# Tuning a minibinder against a DUF1798 protein

The target is a DUF1798 domain-containing protein from Bacillaceae, and the sequence used may represent one domain of it.

Target sequence: MELKEQTETLKKYLDQLKEQYEHNDPPKDKRDKEFFSYVKETTSPIYKLVEDWEENALTAIKQRKANVHPQQVQSTRENLELLLMHSFYIDVKRKRYMELNHSIHYVLDQLQREITD

The starting binder was a three-helix minibinder of 67 residues: SIERVALILLSLSPRERRKYRRIVRRIIRYFFGFFEAVAEGDEAGAEEYEAEIESLGEQLEELVESQ

The site on the target is mostly helical. It combines hydrophobic and aromatic side chains, including Phe36, Leu82, Met85 and the loop residue Tyr89, with charged ones such as Lys30, Arg31 and Glu78.

All structures and binding changes here came from a model's predictions, and none was measured. Each trial added mutations to the binder that was the running best and was compared with it.

## Trial 1: Phe31Met/Glu50Asp

Binder Phe31 rested against target Met85 and Tyr89, while Glu50 formed salt bridges with target Lys30 and Arg31. With both replaced, the design was less likely to bind, by the model. No reliable pose emerged. Losing the ring or shortening the acid could each have been responsible.

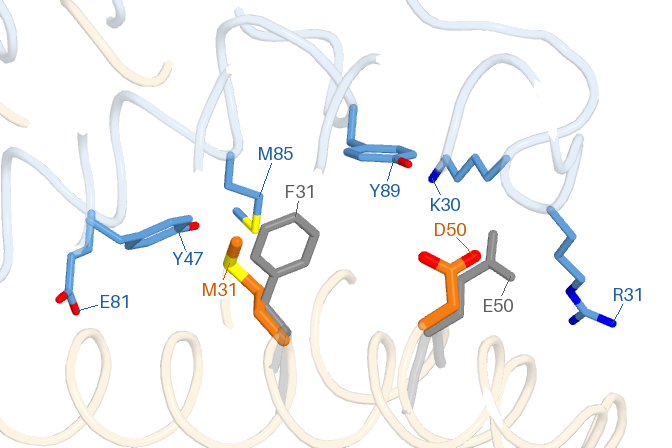
Phe31Met/Glu50Asp overlaid on the earlier pose near target Lys30, Arg31, Met85 and Tyr89, with old side chains gray, new ones orange and target residues blue. The close-ups each come from a single predicted structure, whose polar contacts are dashed; the text goes by what most predictions agree on, which may be fewer bonds.

## Trial 2: Phe31Arg/Glu50Ser

The same binder positions changed again, Phe31 at target Met85 and Tyr89, and Glu50 at the basic loop. The calculation disfavored the pair and could not place the binder with confidence. Arginine plausibly suited the greasy patch poorly, and serine offered no charge to the loop.

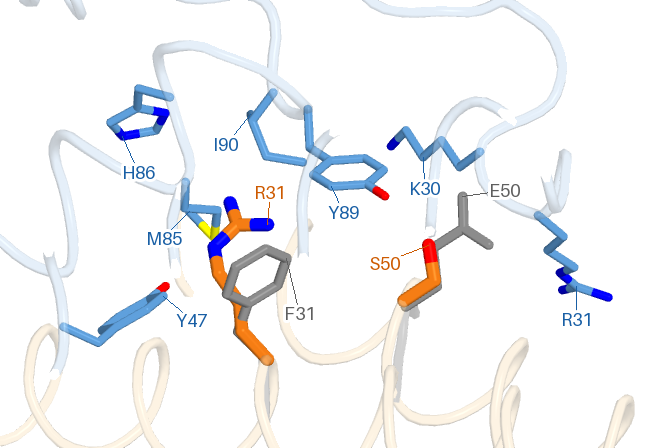
Phe31Arg/Glu50Ser overlaid on the earlier pose near target Lys30, Arg31, Met85 and Tyr89.

## Trial 3: Ile8Ser/Glu47Gln

Binder Ile8 had no consistent partner, and Glu47 only grazed target Arg31. Predicted binding was essentially unchanged, so the starting design stayed. Ser8 brushed target Glu99 and Gln47 made no lasting contact, suggesting that both positions were peripheral.

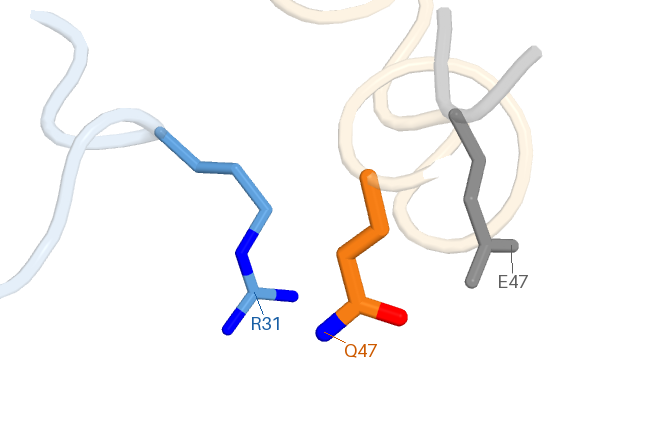
Glu47Gln beside target Arg31.

## Trial 4: Arg21His/Glu47Asp

Binder Arg21 lay against target Glu78, and Glu47 was at the fringe of target Arg31. This variant was predicted to bind more tightly and became the running best. His21 hydrogen-bonded to Glu78 and also met target Ser75, while Asp47 formed a salt bridge with Arg31. The shorter side chains may have positioned their polar groups better, though their contributions could not be separated.

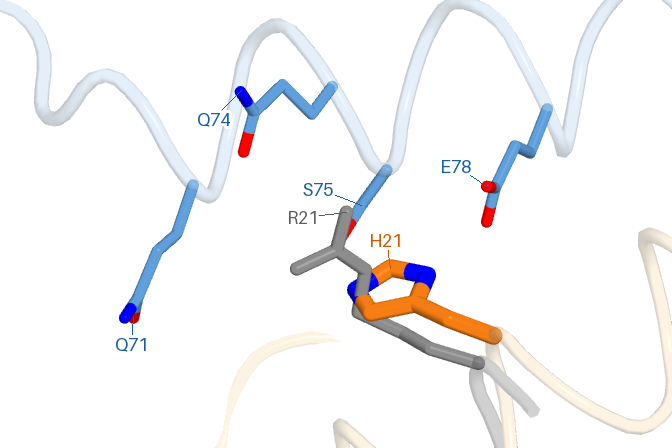
Arg21His with target Gln71, Gln74, Ser75 and Glu78.

## Trial 5: Ile28Thr/Phe35Met

Binder Ile28 touched target Glu81, and Phe35 sat against target Phe36 and Tyr89. The calculation had no real preference, and the mutations were set aside. Thr28 still met Glu81, while Met35 kept Phe36 but lost Tyr89. Contacts gained elsewhere, including binder Ile27 with target Met85, may have compensated.

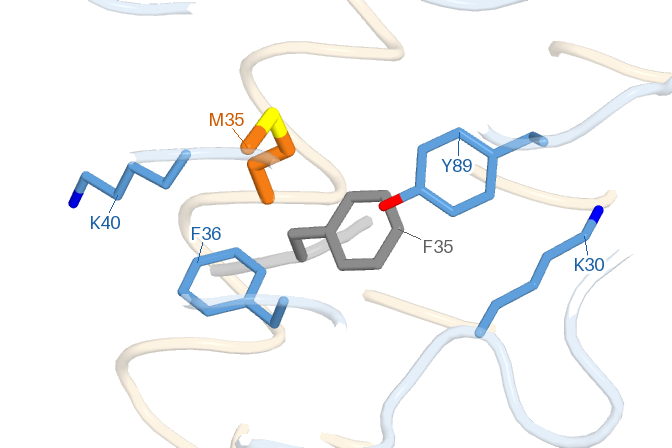
Phe35Met with target Lys30, Phe36, Lys40 and Tyr89.

## Trial 6: Phe31Leu/Phe32Met

Binder Phe31 covered target Met85 and Tyr89, while Phe32 just reached target Tyr47. Replacing both rings was predicted to destabilize the complex, and the pose became uncertain. Both replacements were hydrophobic, so greasiness alone was apparently not enough here.

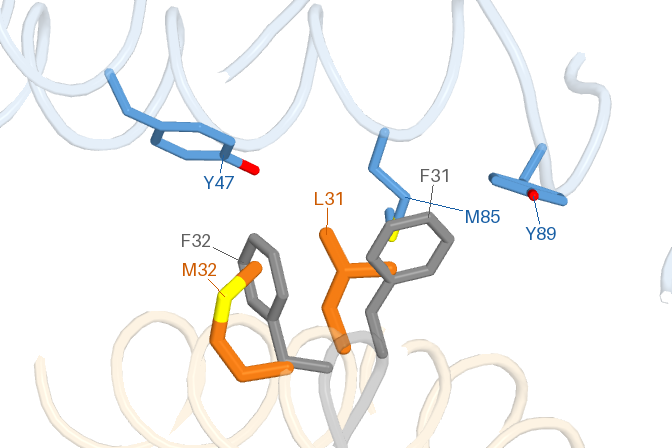
Phe31Leu/Phe32Met with target Tyr47, Met85 and Tyr89.

## Trial 7: Val24Arg/Glu43Trp/Asp47Trp

Binder Val24 nestled against target Glu78 and Leu82, and both acids formed salt bridges with target Arg31. The variant was far less likely to bind, by the model, which found no dependable pose. Arginine may have crowded valine's small space, while the tryptophans removed the charge pairing.

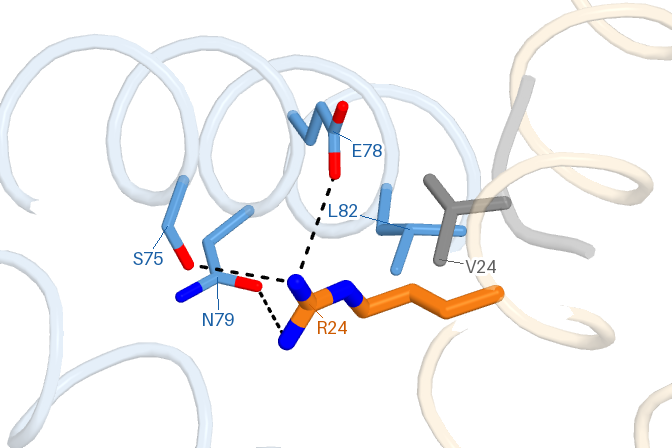
Val24Arg with target Ser75, Glu78, Asn79 and Leu82.

## Trial 8: Leu10Thr/Phe35Tyr/Ala46Asp

Binder Leu10 contacted target Tyr106 and Val107, Phe35 met target Phe36 and Tyr89, and Ala46 skimmed target Arg31. The calculation strongly disfavored this set. Without a trustworthy pose the cause was unclear, but every mutation made a nonpolar side chain more polar, which may have spoiled hydrophobic packing.

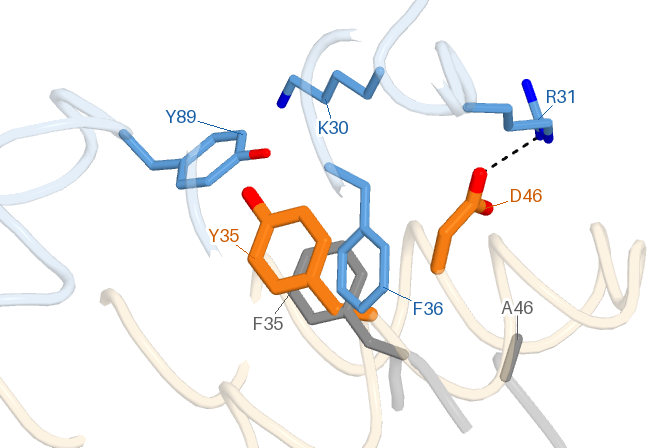
Phe35Tyr and Ala46Asp with target Lys30, Arg31, Phe36 and Tyr89.

## Trial 9: Ala6Leu/Ile28Arg/Phe35Tyr

On the binder, Ala6 touched target His102, Ile28 target Glu81, and Phe35 target Phe36 and Tyr89. The result was predicted to bind more weakly and had no well-defined placement. Tyr35 had now appeared in two disfavored variants, hinting at an unwelcome hydroxyl, although the added bulk at positions 6 and 28 was also suspect.

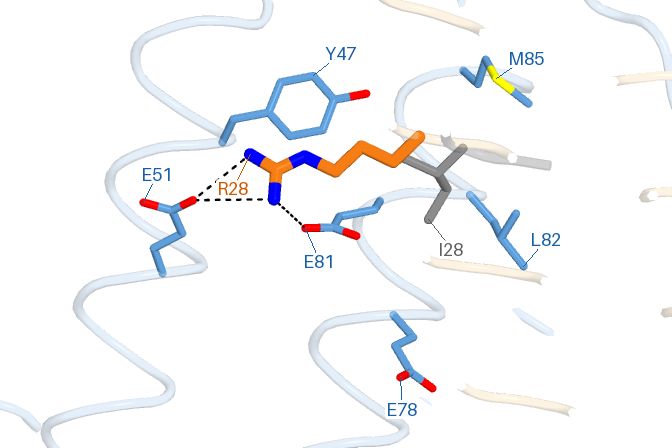
Ile28Arg with target Tyr47, Glu78, Glu81, Leu82 and Met85.

## Trial 10: Ile2Gln/Val38Asp

Binder Ile2 leaned on target His102, and Val38 on target Arg31 and Lys33. The pair was disfavored by the calculation. Gln2 hydrogen-bonded to His102 and Asp38 formed a salt bridge with Arg31, but binder Phe34 and Glu50 both lost Arg31. The new bridge may simply have displaced existing interactions.

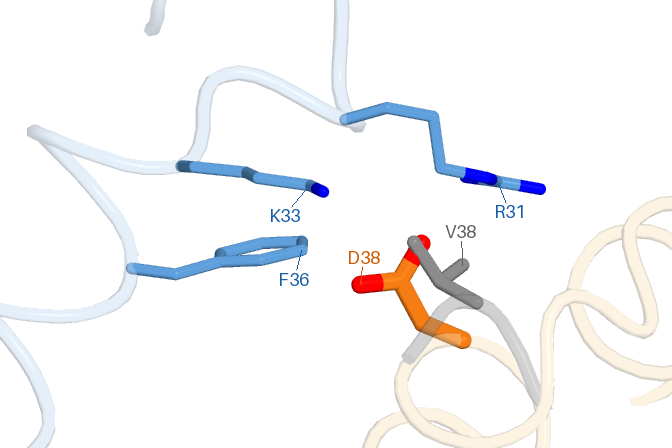
Val38Asp with target Arg31, Lys33 and Phe36.

## Trial 11: Arg25Lys/Phe31Ile

Binder Arg25 made only glancing contact with target Glu78, whereas Phe31 lay on target Met85 and Tyr89. Predicted binding was much weaker, with no convincing pose. Lysine preserved the charge, so the likelier cause was branched isoleucine standing in for a flat ring.

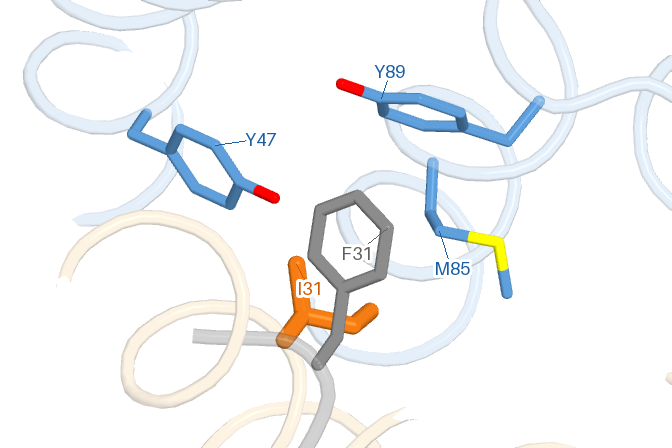
Phe31Ile with target Tyr47, Met85 and Tyr89.

## Trial 12: Val5Leu/Phe35Leu

Binder Val5 touched target Glu99, and Phe35 still met target Phe36 and Tyr89. These mutations were predicted to stabilize the complex greatly, giving a new running best.

The binder shifted its pose. Leu5 reached target Leu100 and Ser103 as well as Glu99, and Leu35 kept both aromatic partners. Binder Leu10 gained target His69, and Ile27 and Ile28 gained target Met85 and Leu82, respectively, although Phe34 and Glu50 let go of target Arg31. A longer side chain in helix 1 and a smaller one in helix 2 may together have let the binder seat more snugly.

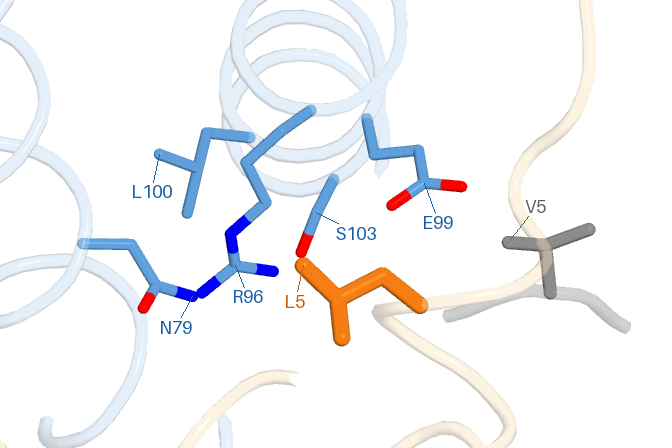
Val5Leu with target Arg96, Glu99, Leu100 and Ser103, the old binder overlaid on the new pose.

## Trial 13: Glu50Ile/Leu60Phe

Binder Glu50 now paired with target Lys30 and touched Ile90, while Leu60 lightly met target Leu82 and Arg96. The variant was much less likely to bind, by the model, and its pose was unresolved. Isoleucine could not keep the salt bridge, and phenylalanine may have been too bulky.

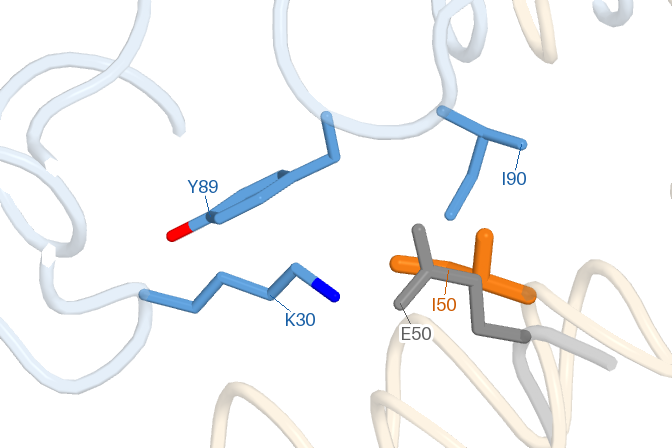
Glu50Ile overlaid on the earlier pose near target Lys30, Tyr89 and Ile90.

## Trial 14: Glu3Asp/Phe31Tyr

Binder Glu3 grazed target Tyr106, and Phe31 spanned target Met85, Tyr89 and Ile90. The pair was predicted to bind more weakly. Asp3 had no stable partner, Tyr31 retained only Met85, and binder Phe34 and Glu50 lost Ile90. Even an added hydroxyl seemed to disturb this cluster, though Asp3 may have contributed.

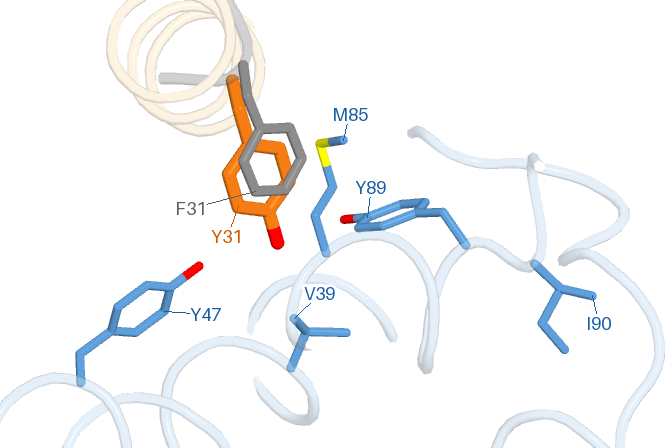
Phe31Tyr with target Tyr47, Met85, Tyr89 and Ile90.

## Trial 15: Arg17Phe/Arg25Asn/Asp47Pro

Binder Arg17 lay along target Gln71, Arg25 brushed target Glu78, and Asp47 paired with target Arg31. The calculation heavily disfavored the combination and gave no credible pose. Proline may have disrupted helix 3, and losing both arginines removed positive charge near an acidic part of the target.

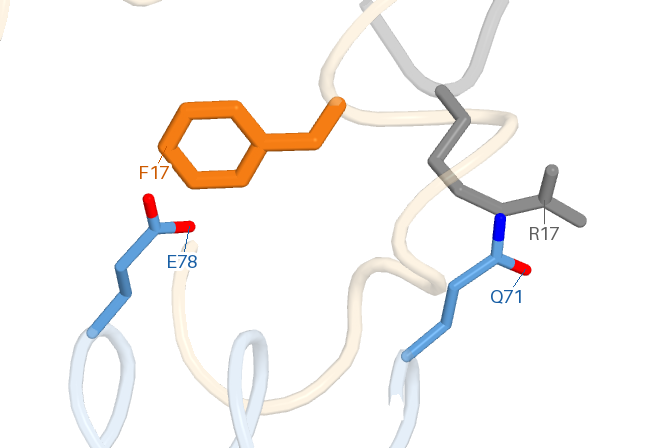
Arg17Phe overlaid on the earlier pose near target Gln71 and Glu78.

## Trial 16: Leu5Phe/Phe32Trp

Binder Leu5 fitted against target Glu99, Leu100 and Ser103, while Phe32 had no persistent contact. Enlarging both was predicted to destabilize the complex severely. The pose moved, Phe5 kept only Glu99, and Trp32 met target Tyr47. Binder Leu10 lost target His69, and Phe31 and Phe34 lost target Ile90. The larger side chains probably pushed the binder out of its earlier fit.

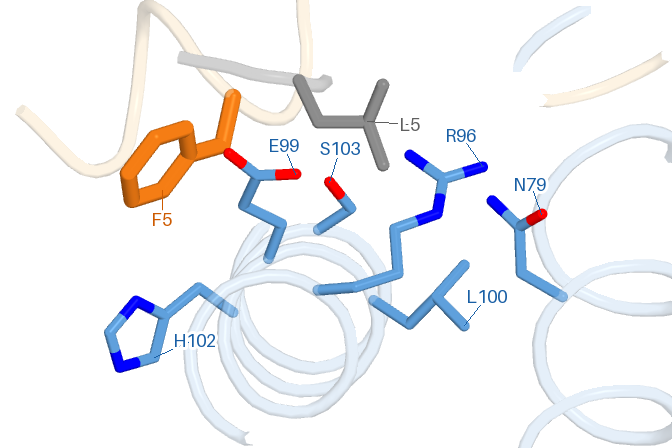
Leu5Phe with target Arg96, Glu99, Leu100 and Ser103.

## Trial 17: Leu10Met/Glu43Asp

Binder Leu10 contacted target His69 and Gln72, and Glu43 hardly reached target Arg31. The variant was more likely to bind, by the model, and was carried forward. Met10 added target Gln71, while Asp43 remained marginal, so methionine's flexible reach was the more plausible explanation. Elsewhere, binder Leu35 gained target Lys40, although Phe31 lost target Tyr89 and Ile90.

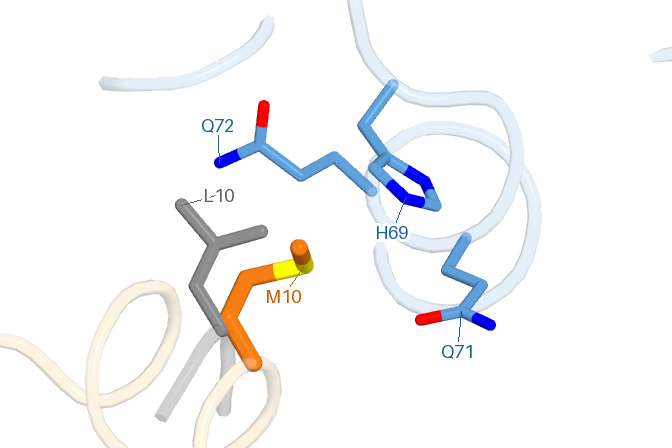
Leu10Met with target His69, Gln71 and Gln72.

## Trial 18: Ala39Ile/Asp47Phe/Glu50Asp

Binder Ala39 skimmed target Lys33, Asp47 formed a salt bridge with target Arg31, and Glu50 hydrogen-bonded to target Tyr89. The calculation favored this set, which became the running best.

Ile39 settled against target Phe36, Ser37 and Lys40, apparently filling space that alanine had left empty. Asp50 kept the Tyr89 hydrogen bond and added a salt bridge to target Lys30, and binder Phe31 regained Tyr89. Phe47 had no regular partner, so the old bridge seemed dispensable. Glu50Asp had also appeared in trial 1, which casts more suspicion on Phe31Met there, though the backgrounds differed.

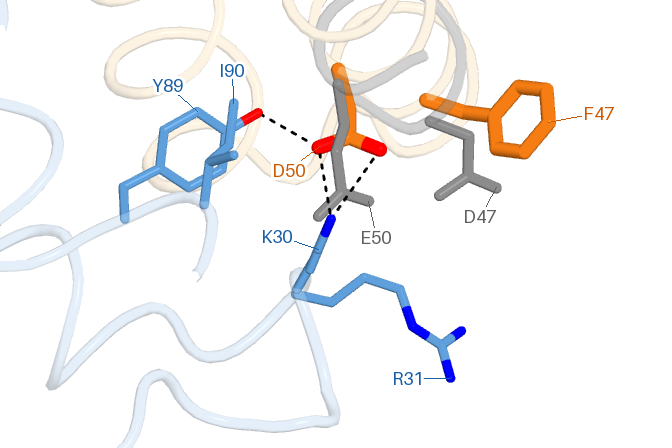
Glu50Asp and Asp47Phe with target Lys30, Arg31, Tyr89 and Ile90.

## Trial 19: Ile2Leu/Glu36Asp

Binder Ile2 rested on target His102, and Glu36 formed a salt bridge with target Lys40. Predicted binding stayed about level, so neither mutation was kept. Leu2 and Asp36 preserved those interactions, as might be expected of such similar side chains.

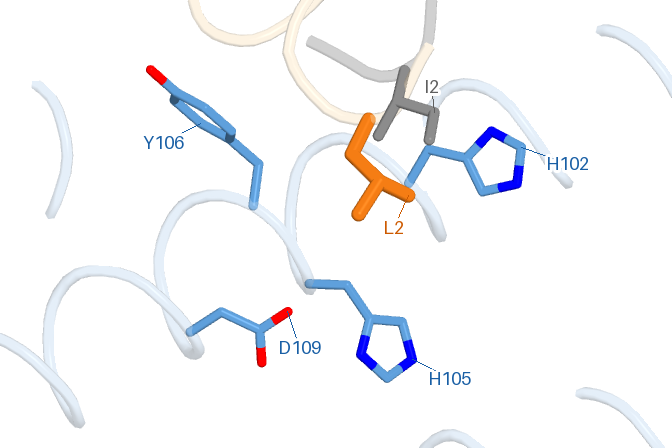
Ile2Leu with target His102, His105, Tyr106 and Asp109.

## The final design

The best design came from trial 18. It had a confidently modelled interface and was predicted to bind far more tightly than the start, carrying Val5Leu/Leu10Met/Arg21His/Phe35Leu/Ala39Ile/Glu43Asp/Glu47Phe/Glu50Asp.

Final sequence: SIERLALILMSLSPRERRKYHRIVRRIIRYFFGFLEAVIEGDDAGAFEYDAEIESLGEQLEELVESQ

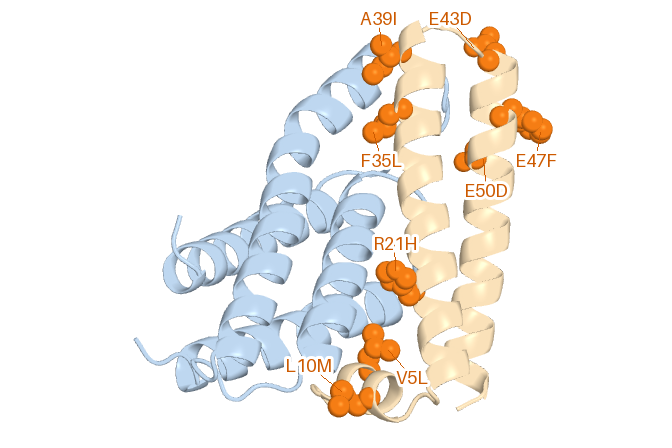
The final complex, with the target pale blue, the binder pale orange and side chains that differ from the start as orange spheres.

## What this target wants from a binder

The predictions favored a hydrophobic face on binder helix 2, with Val24 and Ile27 at target Leu82, Phe31 at target Tyr47, Met85 and Tyr89, and Phe34, Leu35, Val38 and Ile39 around target Phe36. Every variant replacing Phe31 was disfavored, although each carried another mutation too.

In helix 1, the favored designs had medium-sized nonpolar side chains: Leu5 against target Leu100 and Ser103, and Met10 against target His69, Gln71 and Gln72. Polar partners completed the modelled interface, with binder Tyr20 hydrogen-bonding to target Asn79, His21 to target Glu78, and an acid at position 50 engaging target Lys30 and Tyr89. Binder position 47 appeared more forgiving, accepting glutamine, aspartate or phenylalanine.

Since mutations always came in groups, the warnings are inferences. The predictions argued against replacing Phe31, putting a large ring at binder position 5 or tyrosine at 35, introducing charge at 24 or 38, removing the acid at 50, and placing proline inside a helix.